Scientist: The target is the autoproteolytic subunit of translesion error-prone DNA polymerase V from a Chitinophagaceae bacterium: MNTPLPDFQSIGSVSAGFPSPAADYAEEDIDLKKYLQPNPTSIYLARVKGDSMVNAHIPNDSIVVIDKSIKAKNNSIVVATLNGERLIKTYVQTHAGTFLEPSNPSYVPIRIDEDTDFSIWGVVTHVIVKLQQ

The starting antibody Fv, numbered sequentially along each chain, is: VH: DVQLQESGPSLVKPSQTLSLTCSVTGDSITKGYWSWIRKFPGNRLEYMGYVYLKGLRLYNPSLKSRISITRDTSKNQYYLDLNSVTTEDTATYYCANMPKNYWGQGTLVTVSA VL: DIVLTQSPATLSVTPGNSVSLSCRASQSVRMWLHWYQQKSHESPRLLIKAAVILASGIPSRFSGSGSGTDFTLSINSVETEDFGMYFCQQLFGSSHTFGGGTKLEIK

Backbone model:
Amino acid sequence: MNTPLPDFQSIGSVSAGFPSPAADYAEEDIDLKKYLQPNPTSIYLARVKGDSMVNAHIPNDSIVVIDKSIKAKNNSIVVATLNGERLIKTYVQTHAGTFLEPSNPSYVPIRIDEDTDFSIWGVVTHVIVKLQQ
Amino acid sequence: DVQLQESGPSLVKPSQTLSLTCSVTGDSITKGYWSWIRKFPGNRLEYMGYVYLKGLRLYNPSLKSRISITRDTSKNQYYLDLNSVTTEDTATYYCANMPKNYWGQGTLVTVSA
Amino acid sequence: DIVLTQSPATLSVTPGNSVSLSCRASQSVRMWLHWYQQKSHESPRLLIKAAVILASGIPSRFSGSGSGTDFTLSINSVETEDFGMYFCQQLFGSSHTFGGGTKLEIK
Repeated sequence: MNTPLPDFQSIGSVSAGFPSPAADYAEEDIDLKKYLQPNPTSIYLARVKGDSMVNAHIPNDSIVVIDKSIKAKNNSIVVATLNGERLIKTYVQTHAGTFLEPSNPSYVPIRIDEDTDFSIWGVVTHVIVKLQQ
Repeated sequence: DVQLQESGPSLVKPSQTLSLTCSVTGDSITKGYWSWIRKFPGNRLEYMGYVYLKGLRLYNPSLKSRISITRDTSKNQYYLDLNSVTTEDTATYYCANMPKNYWGQGTLVTVSA
Repeated sequence: DIVLTQSPATLSVTPGNSVSLSCRASQSVRMWLHWYQQKSHESPRLLIKAAVILASGIPSRFSGSGSGTDFTLSINSVETEDFGMYFCQQLFGSSHTFGGGTKLEIK
């Protein structure tokens, strides 16, 4: 017999800067499930392997939340399939072409053309990073 | 330490295919961008292309009809084939993983009759 | 194809002085421009990644700036070992083209 996990406990808001008394009229509880999964049938999690997106705040071993129902647009961070390989990159569309762009200078932008077996698997909406403290 | 070494002929006749091998030790060619670059007399550099992942390649458009870059992961080697060479293809050829700053020593290939 | 124009073609400098080398792209390459040094009879050496990031092992007297179409490599207090060819390379176009180079000569 399994018992449901308890809900997350919220403490409301914490200040990271100057307090704003006029802005403190209403605080919402943090509902992590609703925040991360507004449409649960289209939401997936993946663990990131590698550091090609580290400058977009997506480090190695982070968890990304992926929504397959969202259509990617310019500057979306996507999980894509490229010649059978699954990659996480920024989707960049310009008049000069379409690219998968890393957020790390030790990597190279990848141009997508007609010879490339490319598909967008889903759009990354959130990153979860364990800060070890 | 990572080492790249070019090997192949130093003299090729016009209309033949120039074929070079890059042998890589100390790192796997299954990851990263493995490139060929050449330096002409007069200090002009030309990027020829790379191989990346399964079947993903970038070729310099000026060479696209003549160039092929392939790899053999079991030997940890990658290759340059340049068809129908002319004397204008005389250059020093380098293999490189440029983002990681890995370079071969370069090999001079002369195309002459 | 994206054309990179480097200027000047040759730059003579007394050791200890500072210099700036220019690279201009025919269309935007965003941040995807690298700088290389090549001395006689050596392989190229990466100096600057993504316009501004100093590559590992490169002395701090080297720095890069710019984005889009206009890029600068700066060498603060040039040393005698700094002479040679300097190339920019863009990684955004249909090929990863190089500029024509700047020759740095010690005067």

Where do they meet?

Colleague: On the target's strands and loops, roughly from L82 to R111. Heavy-chain CDR-H2 lies against target L82, N83, E85 and I110, while the light-chain loops cover target F99, E101, P102, P105, V108 and P109. All structures and binding outcomes here are computed, not measured.

Scientist: What happens with heavy-chain Y33->F plus light-chain V52->S and F92->L?

Colleague: That design is a better predicted binder and becomes the parent sequence. Heavy-chain F33 gives up tyrosine's hydrogen bond to the target V108 backbone and trades target Y107 for I110. Light-chain L92 keeps target F99, adds P109 and forms a backbone hydrogen bond to R111. Light-chain L91 also reaches target P109, while light-chain 52 stays clear throughout. Closer nonpolar packing may explain the gain, but no single substitution can be credited.

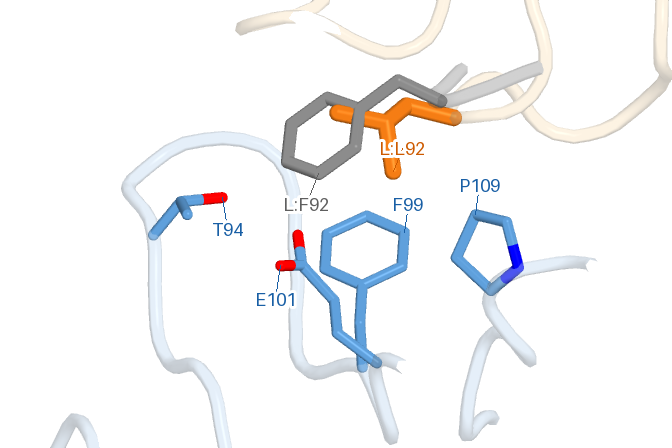
Light-chain F92->L near target F99 and P109, with the old side chain gray, the new one orange and target residues blue. Throughout, dashed lines are the polar contacts of just the one model drawn; some don't hold up in repeat predictions, and the text doesn't count them.

Scientist: How about heavy-chain Y52->W and P99->A with light-chain R30->S?

Colleague: It is predicted to bind far worse, with no reliable placement on the target. In the parent sequence, heavy-chain Y52 meets target I110, heavy-chain P99 meets target S106, and light-chain R30 forms a salt bridge with target E101. Serine cannot supply that charge, though any of the three could be responsible.

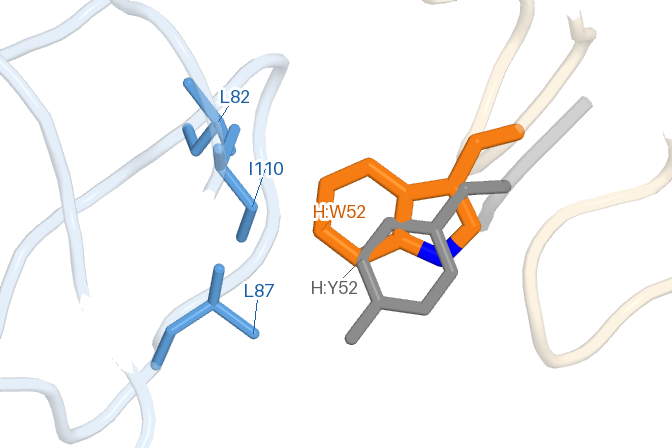
Heavy-chain Y52->W beside target L82, L87 and I110.

Scientist: And heavy-chain Y52->H with light-chain G93->R and S94->A?

Colleague: This is a much poorer predicted binder too, and its position is uncertain. Histidine offers less nonpolar surface for target I110. Light-chain 93 and 94 previously just grazed target R111, which a new arginine might repel.

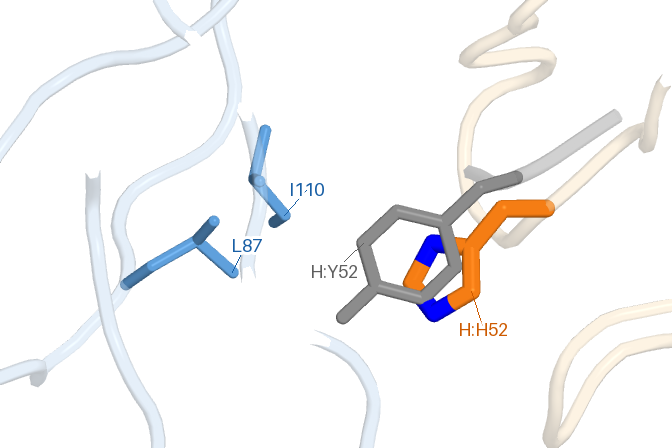
Heavy-chain Y52->H, overlaid on the parent sequence's pose, near target L87 and I110.

Scientist: What do heavy-chain L53->T and G55->S with light-chain A50->H do?

Colleague: Predicted binding is about the same, so the parent sequence stays. Heavy-chain T53 rests on target E85 as leucine did. Two glancing contacts firm up: heavy-chain S55 makes a backbone hydrogen bond to target N83, and light-chain H50 settles against target P105. Added contacts need not bring a net gain.

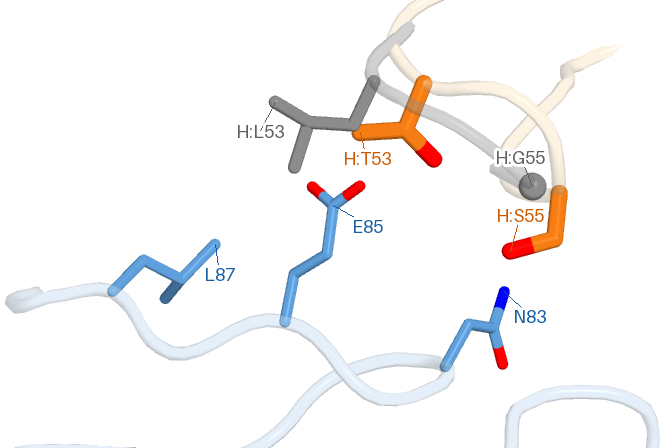
Heavy-chain L53->T and G55->S near target N83, E85 and L87.

Scientist: Suppose we take heavy-chain F33->W with light-chain Q27->L and L92->V?

Colleague: The prediction hardly moves, and the parent sequence stands. Heavy-chain W33 keeps target V108 and swaps I110 for Y107, and heavy-chain Y52 also leaves target I110. Light-chain 27 loses a faint touch on target A96, and the shorter valine at light-chain 92 holds target F99 but misses P109. New light-chain contacts with target V92 and P105 may compensate.

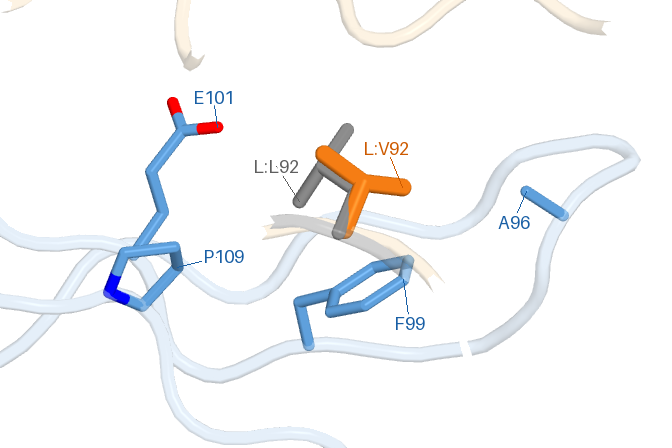
Light-chain L92->V near target F99, E101 and P109.

Scientist: What about Y52->S, L53->I and L56->F, all heavy-chain?

Colleague: Together they give a poorer predicted binder. Heavy-chain S52 and I53 lose target I110 and E85, respectively. Heavy-chain F56 spreads from target L82 onto L87 and I110, and heavy-chain K54 picks up target E85, but apparently these do not make up the loss.

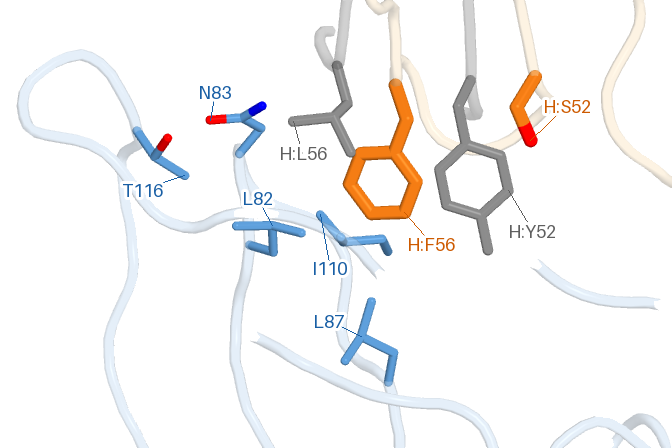
Heavy-chain L56->F and Y52->S near target L82, L87 and I110.

Scientist: And heavy-chain F33->R alone?

Colleague: It is predicted to bind worse. Arginine keeps target V108 and hydrogen-bonds to the P109 backbone, but lets go of I110. Light-chain L91 loses target P109, and light-chain L92 its bond to target R111, despite new light-chain contacts with target V92 and P105. This greasy patch probably suits a ring better than a charge.

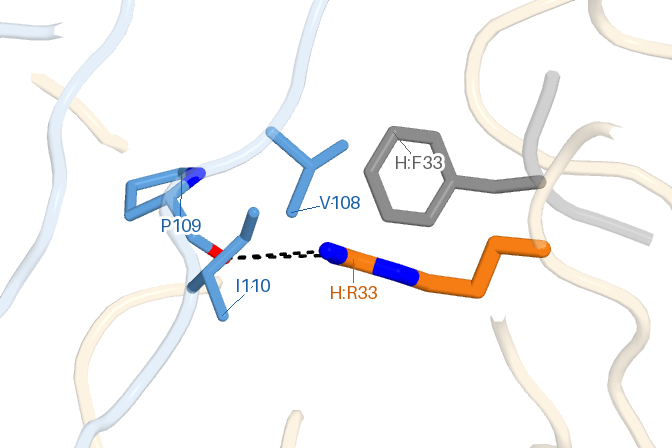
Heavy-chain F33->R beside target V108, P109 and I110.

Scientist: How does light-chain W32->M fare?

Colleague: It is a far poorer predicted binder, with no dependable pose. Tryptophan lies against target E101, P102 and P109 and donates a hydrogen bond to E101. Methionine has neither the flat ring nor the donor, which likely explains why this one substitution costs so much.

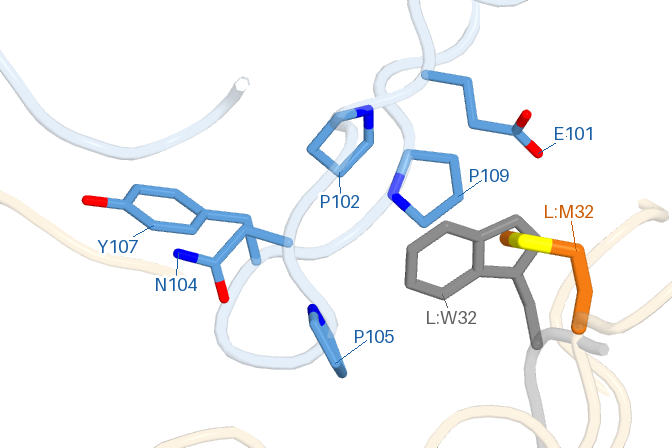
Light-chain W32->M among target E101, P102 and P109.

Scientist: What if the light-chain substitutions are W32->I, L92->I and G93->W?

Colleague: That design is predicted to bind much worse and cannot be placed confidently. Isoleucine also lacks tryptophan's ring and donor, which may be explanation enough. Branching at light-chain 92, by target F99 and P109, and bulk at light-chain 93, by target R111, cannot be judged separately.

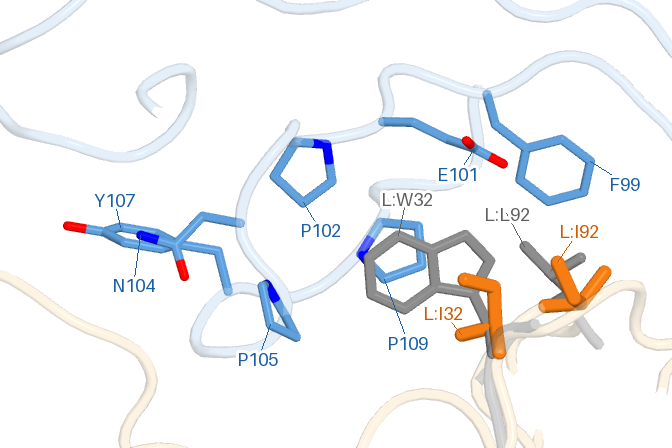
Light-chain W32->I and L92->I, overlaid on the parent sequence's pose, near target F99, E101 and P109.

Scientist: Take heavy-chain L56->M with light-chain L91->D and S94->N.

Colleague: The result is a poorer predicted binder. Heavy-chain M56 retains target L82, and light-chain N94 moves closer against target R111. However, light-chain D91 keeps only target V108, losing P109, and light-chain L92 loses its backbone bond to target R111. A carboxylate against nonpolar side chains is a plausible cost.

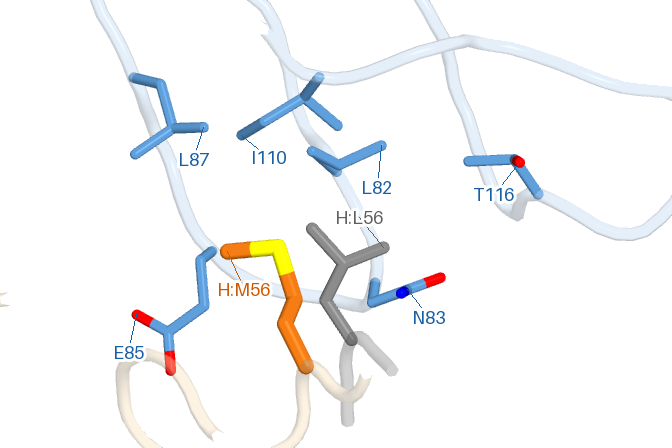
Heavy-chain L56->M near target L82, L87 and I110.

Scientist: And heavy-chain P99->R with light-chain R30->Y and W32->F?

Colleague: It is predicted to bind far worse, and no trustworthy pose emerges. The light-chain substitutions remove the chemistry for both the salt bridge and the hydrogen bond to target E101. Heavy-chain 99 also puts a long, charged residue where proline met target S106, so the cause may be shared.

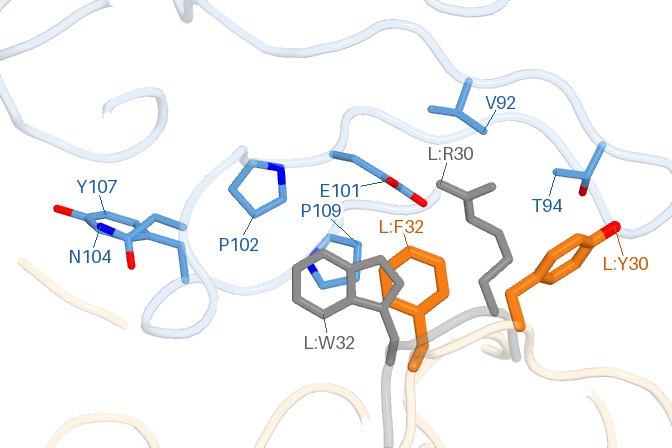
Light-chain W32->F and R30->Y, overlaid on the parent sequence's pose, near target E101, P102 and P109.

Scientist: What does light-chain A50->P do?

Colleague: It makes a better predicted binder and is carried forward as the parent sequence. Both residues merely brush target P105, so the contacts do not explain it. Proline might stiffen CDR-L2 in a useful shape.

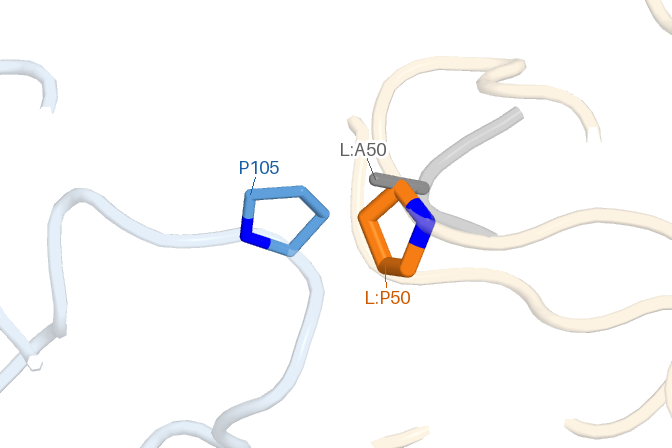
Light-chain A50->P beside target P105.

Scientist: How about heavy-chain Y52->V with light-chain I53->P and L91->M?

Colleague: This one is a much poorer predicted binder. Heavy-chain V52 loses target I110, and light-chain M91 keeps target V108 but drops P109. Light-chain P53 still meets target P105. Heavy-chain L53 gains target L82 and L87, but heavy-chain K54 loses its backbone bond to target E85 and light-chain H96 leaves target V108. The fit seems disturbed across both chains.

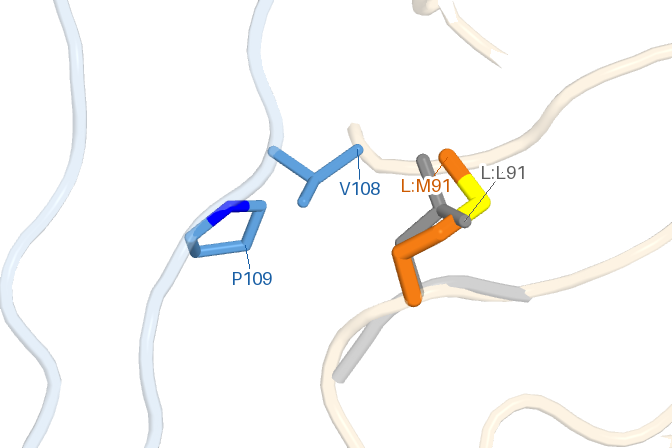
Light-chain L91->M beside target V108 and P109.

Scientist: And heavy-chain L56->I with light-chain L92->M and S94->N?

Colleague: It is predicted to bind better and becomes the parent sequence. Heavy-chain I56 keeps target L82 and exchanges N83 for E85 and I110. Light-chain M92 holds target F99 and P109 without the backbone bond to R111, while light-chain N94 now hydrogen-bonds to that arginine, which serine only skimmed. That asparagine also appeared in a poorer design, so the credit belongs to the set.

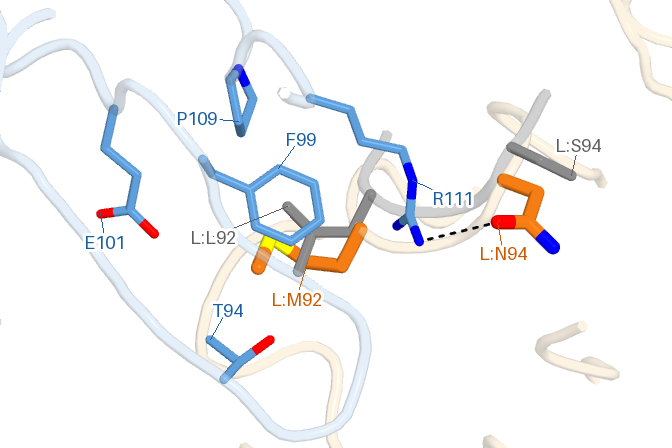
Light-chain L92->M and S94->N near target F99, P109 and R111.

Scientist: What comes of heavy-chain Y50->K, G55->D and I56->V?

Colleague: A far poorer predicted binder, with its placement unresolved. Heavy-chain Y50 lightly touched target P109 and I110, and heavy-chain G55 made a backbone bond to target N83. Lysine brings charge to a nonpolar patch, aspartate might be repelled by target E85, and valine has less reach toward target L82 and I110.

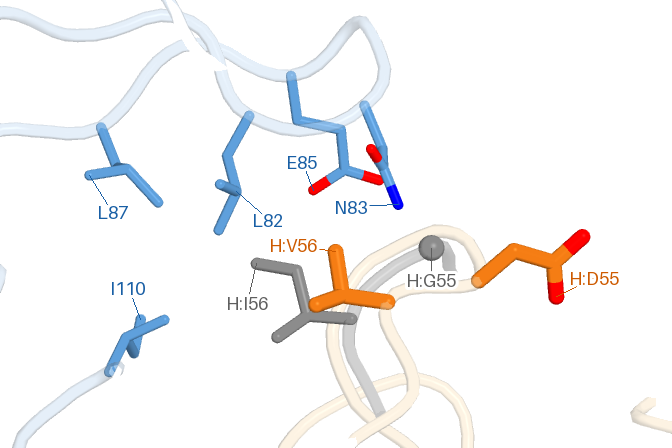
Heavy-chain I56->V and G55->D near target L82, N83, E85 and I110.

Scientist: And light-chain I53->T?

Colleague: It is predicted to bind about as well, and the parent sequence is kept. Threonine loses isoleucine's contact with target P105, which suggests that contact contributes little.

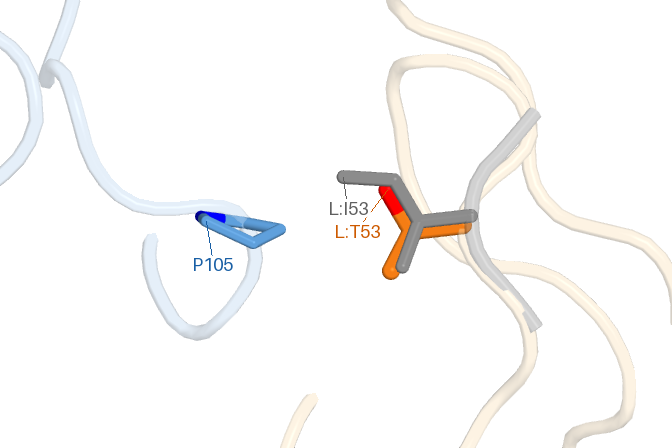
Light-chain I53->T beside target P105.

Scientist: What about heavy-chain Y50->S and I56->W with light-chain M92->Y?

Colleague: That design is predicted to bind worse. Light-chain Y92 keeps target F99 and P109 and adds a hydrogen bond to E101. But heavy-chain S50 makes no lasting contact, and heavy-chain W56 keeps target I110 while leaving L82 and E85 for N83 and T116. Heavy-chain F33 loses target Y107 and I110, and heavy-chain G55 its bond to target N83. The heavy-chain losses may outweigh the new bond.

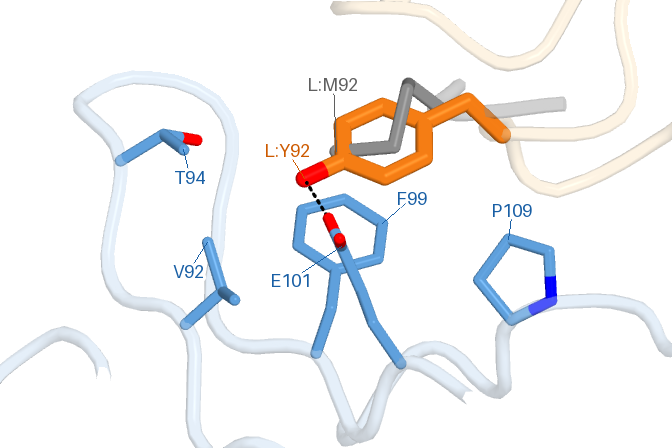
Light-chain M92->Y near target F99, E101 and P109.

Scientist: Which design is best overall?

Colleague: The one with heavy-chain Y33->F and L56->I and light-chain A50->P, V52->S, F92->M and S94->N. It is predicted to bind far better than the start, with a confidently modelled interface: VH: DVQLQESGPSLVKPSQTLSLTCSVTGDSITKGFWSWIRKFPGNRLEYMGYVYLKGIRLYNPSLKSRISITRDTSKNQYYLDLNSVTTEDTATYYCANMPKNYWGQGTLVTVSA VL: DIVLTQSPATLSVTPGNSVSLSCRASQSVRMWLHWYQQKSHESPRLLIKPASILASGIPSRFSGSGSGTDFTLSINSVETEDFGMYFCQQLMGNSHTFGGGTKLEIK

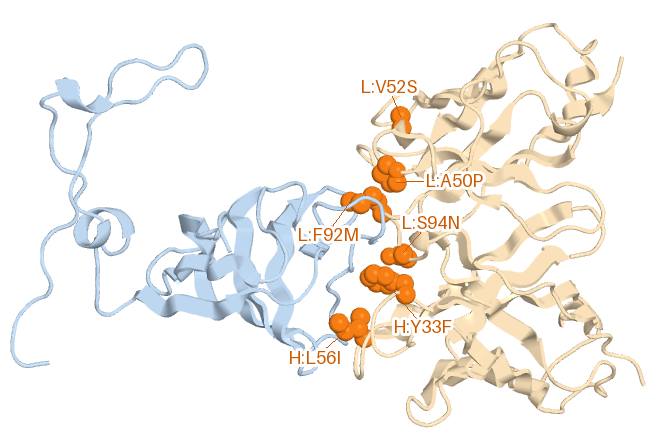
The final complex, with the target pale blue, the binder pale orange and side chains that differ from the start as orange spheres.

Scientist: So what does this target want?

Colleague: The predictions favor nonpolar cover over target V108, P109 and I110, with polar partners for target E101 and R111. The clearest requirement is light-chain W32, with its broad ring and hydrogen-bond donor. Heavy-chain 33 favors an aromatic ring, and light-chain 50 favors proline.

From combined substitutions, and so less certainly, they favor heavy-chain Y52 and I56 around target I110 and L82, light-chain R30 against target E101, light-chain L91 and M92 over target V108, P109 and F99, and light-chain N94 toward target R111. Light-chain 53 tolerates threonine. The things to avoid are replacing light-chain W32 or heavy-chain Y52, and putting charge on the nonpolar patch at heavy-chain 33 or, probably, light-chain 91.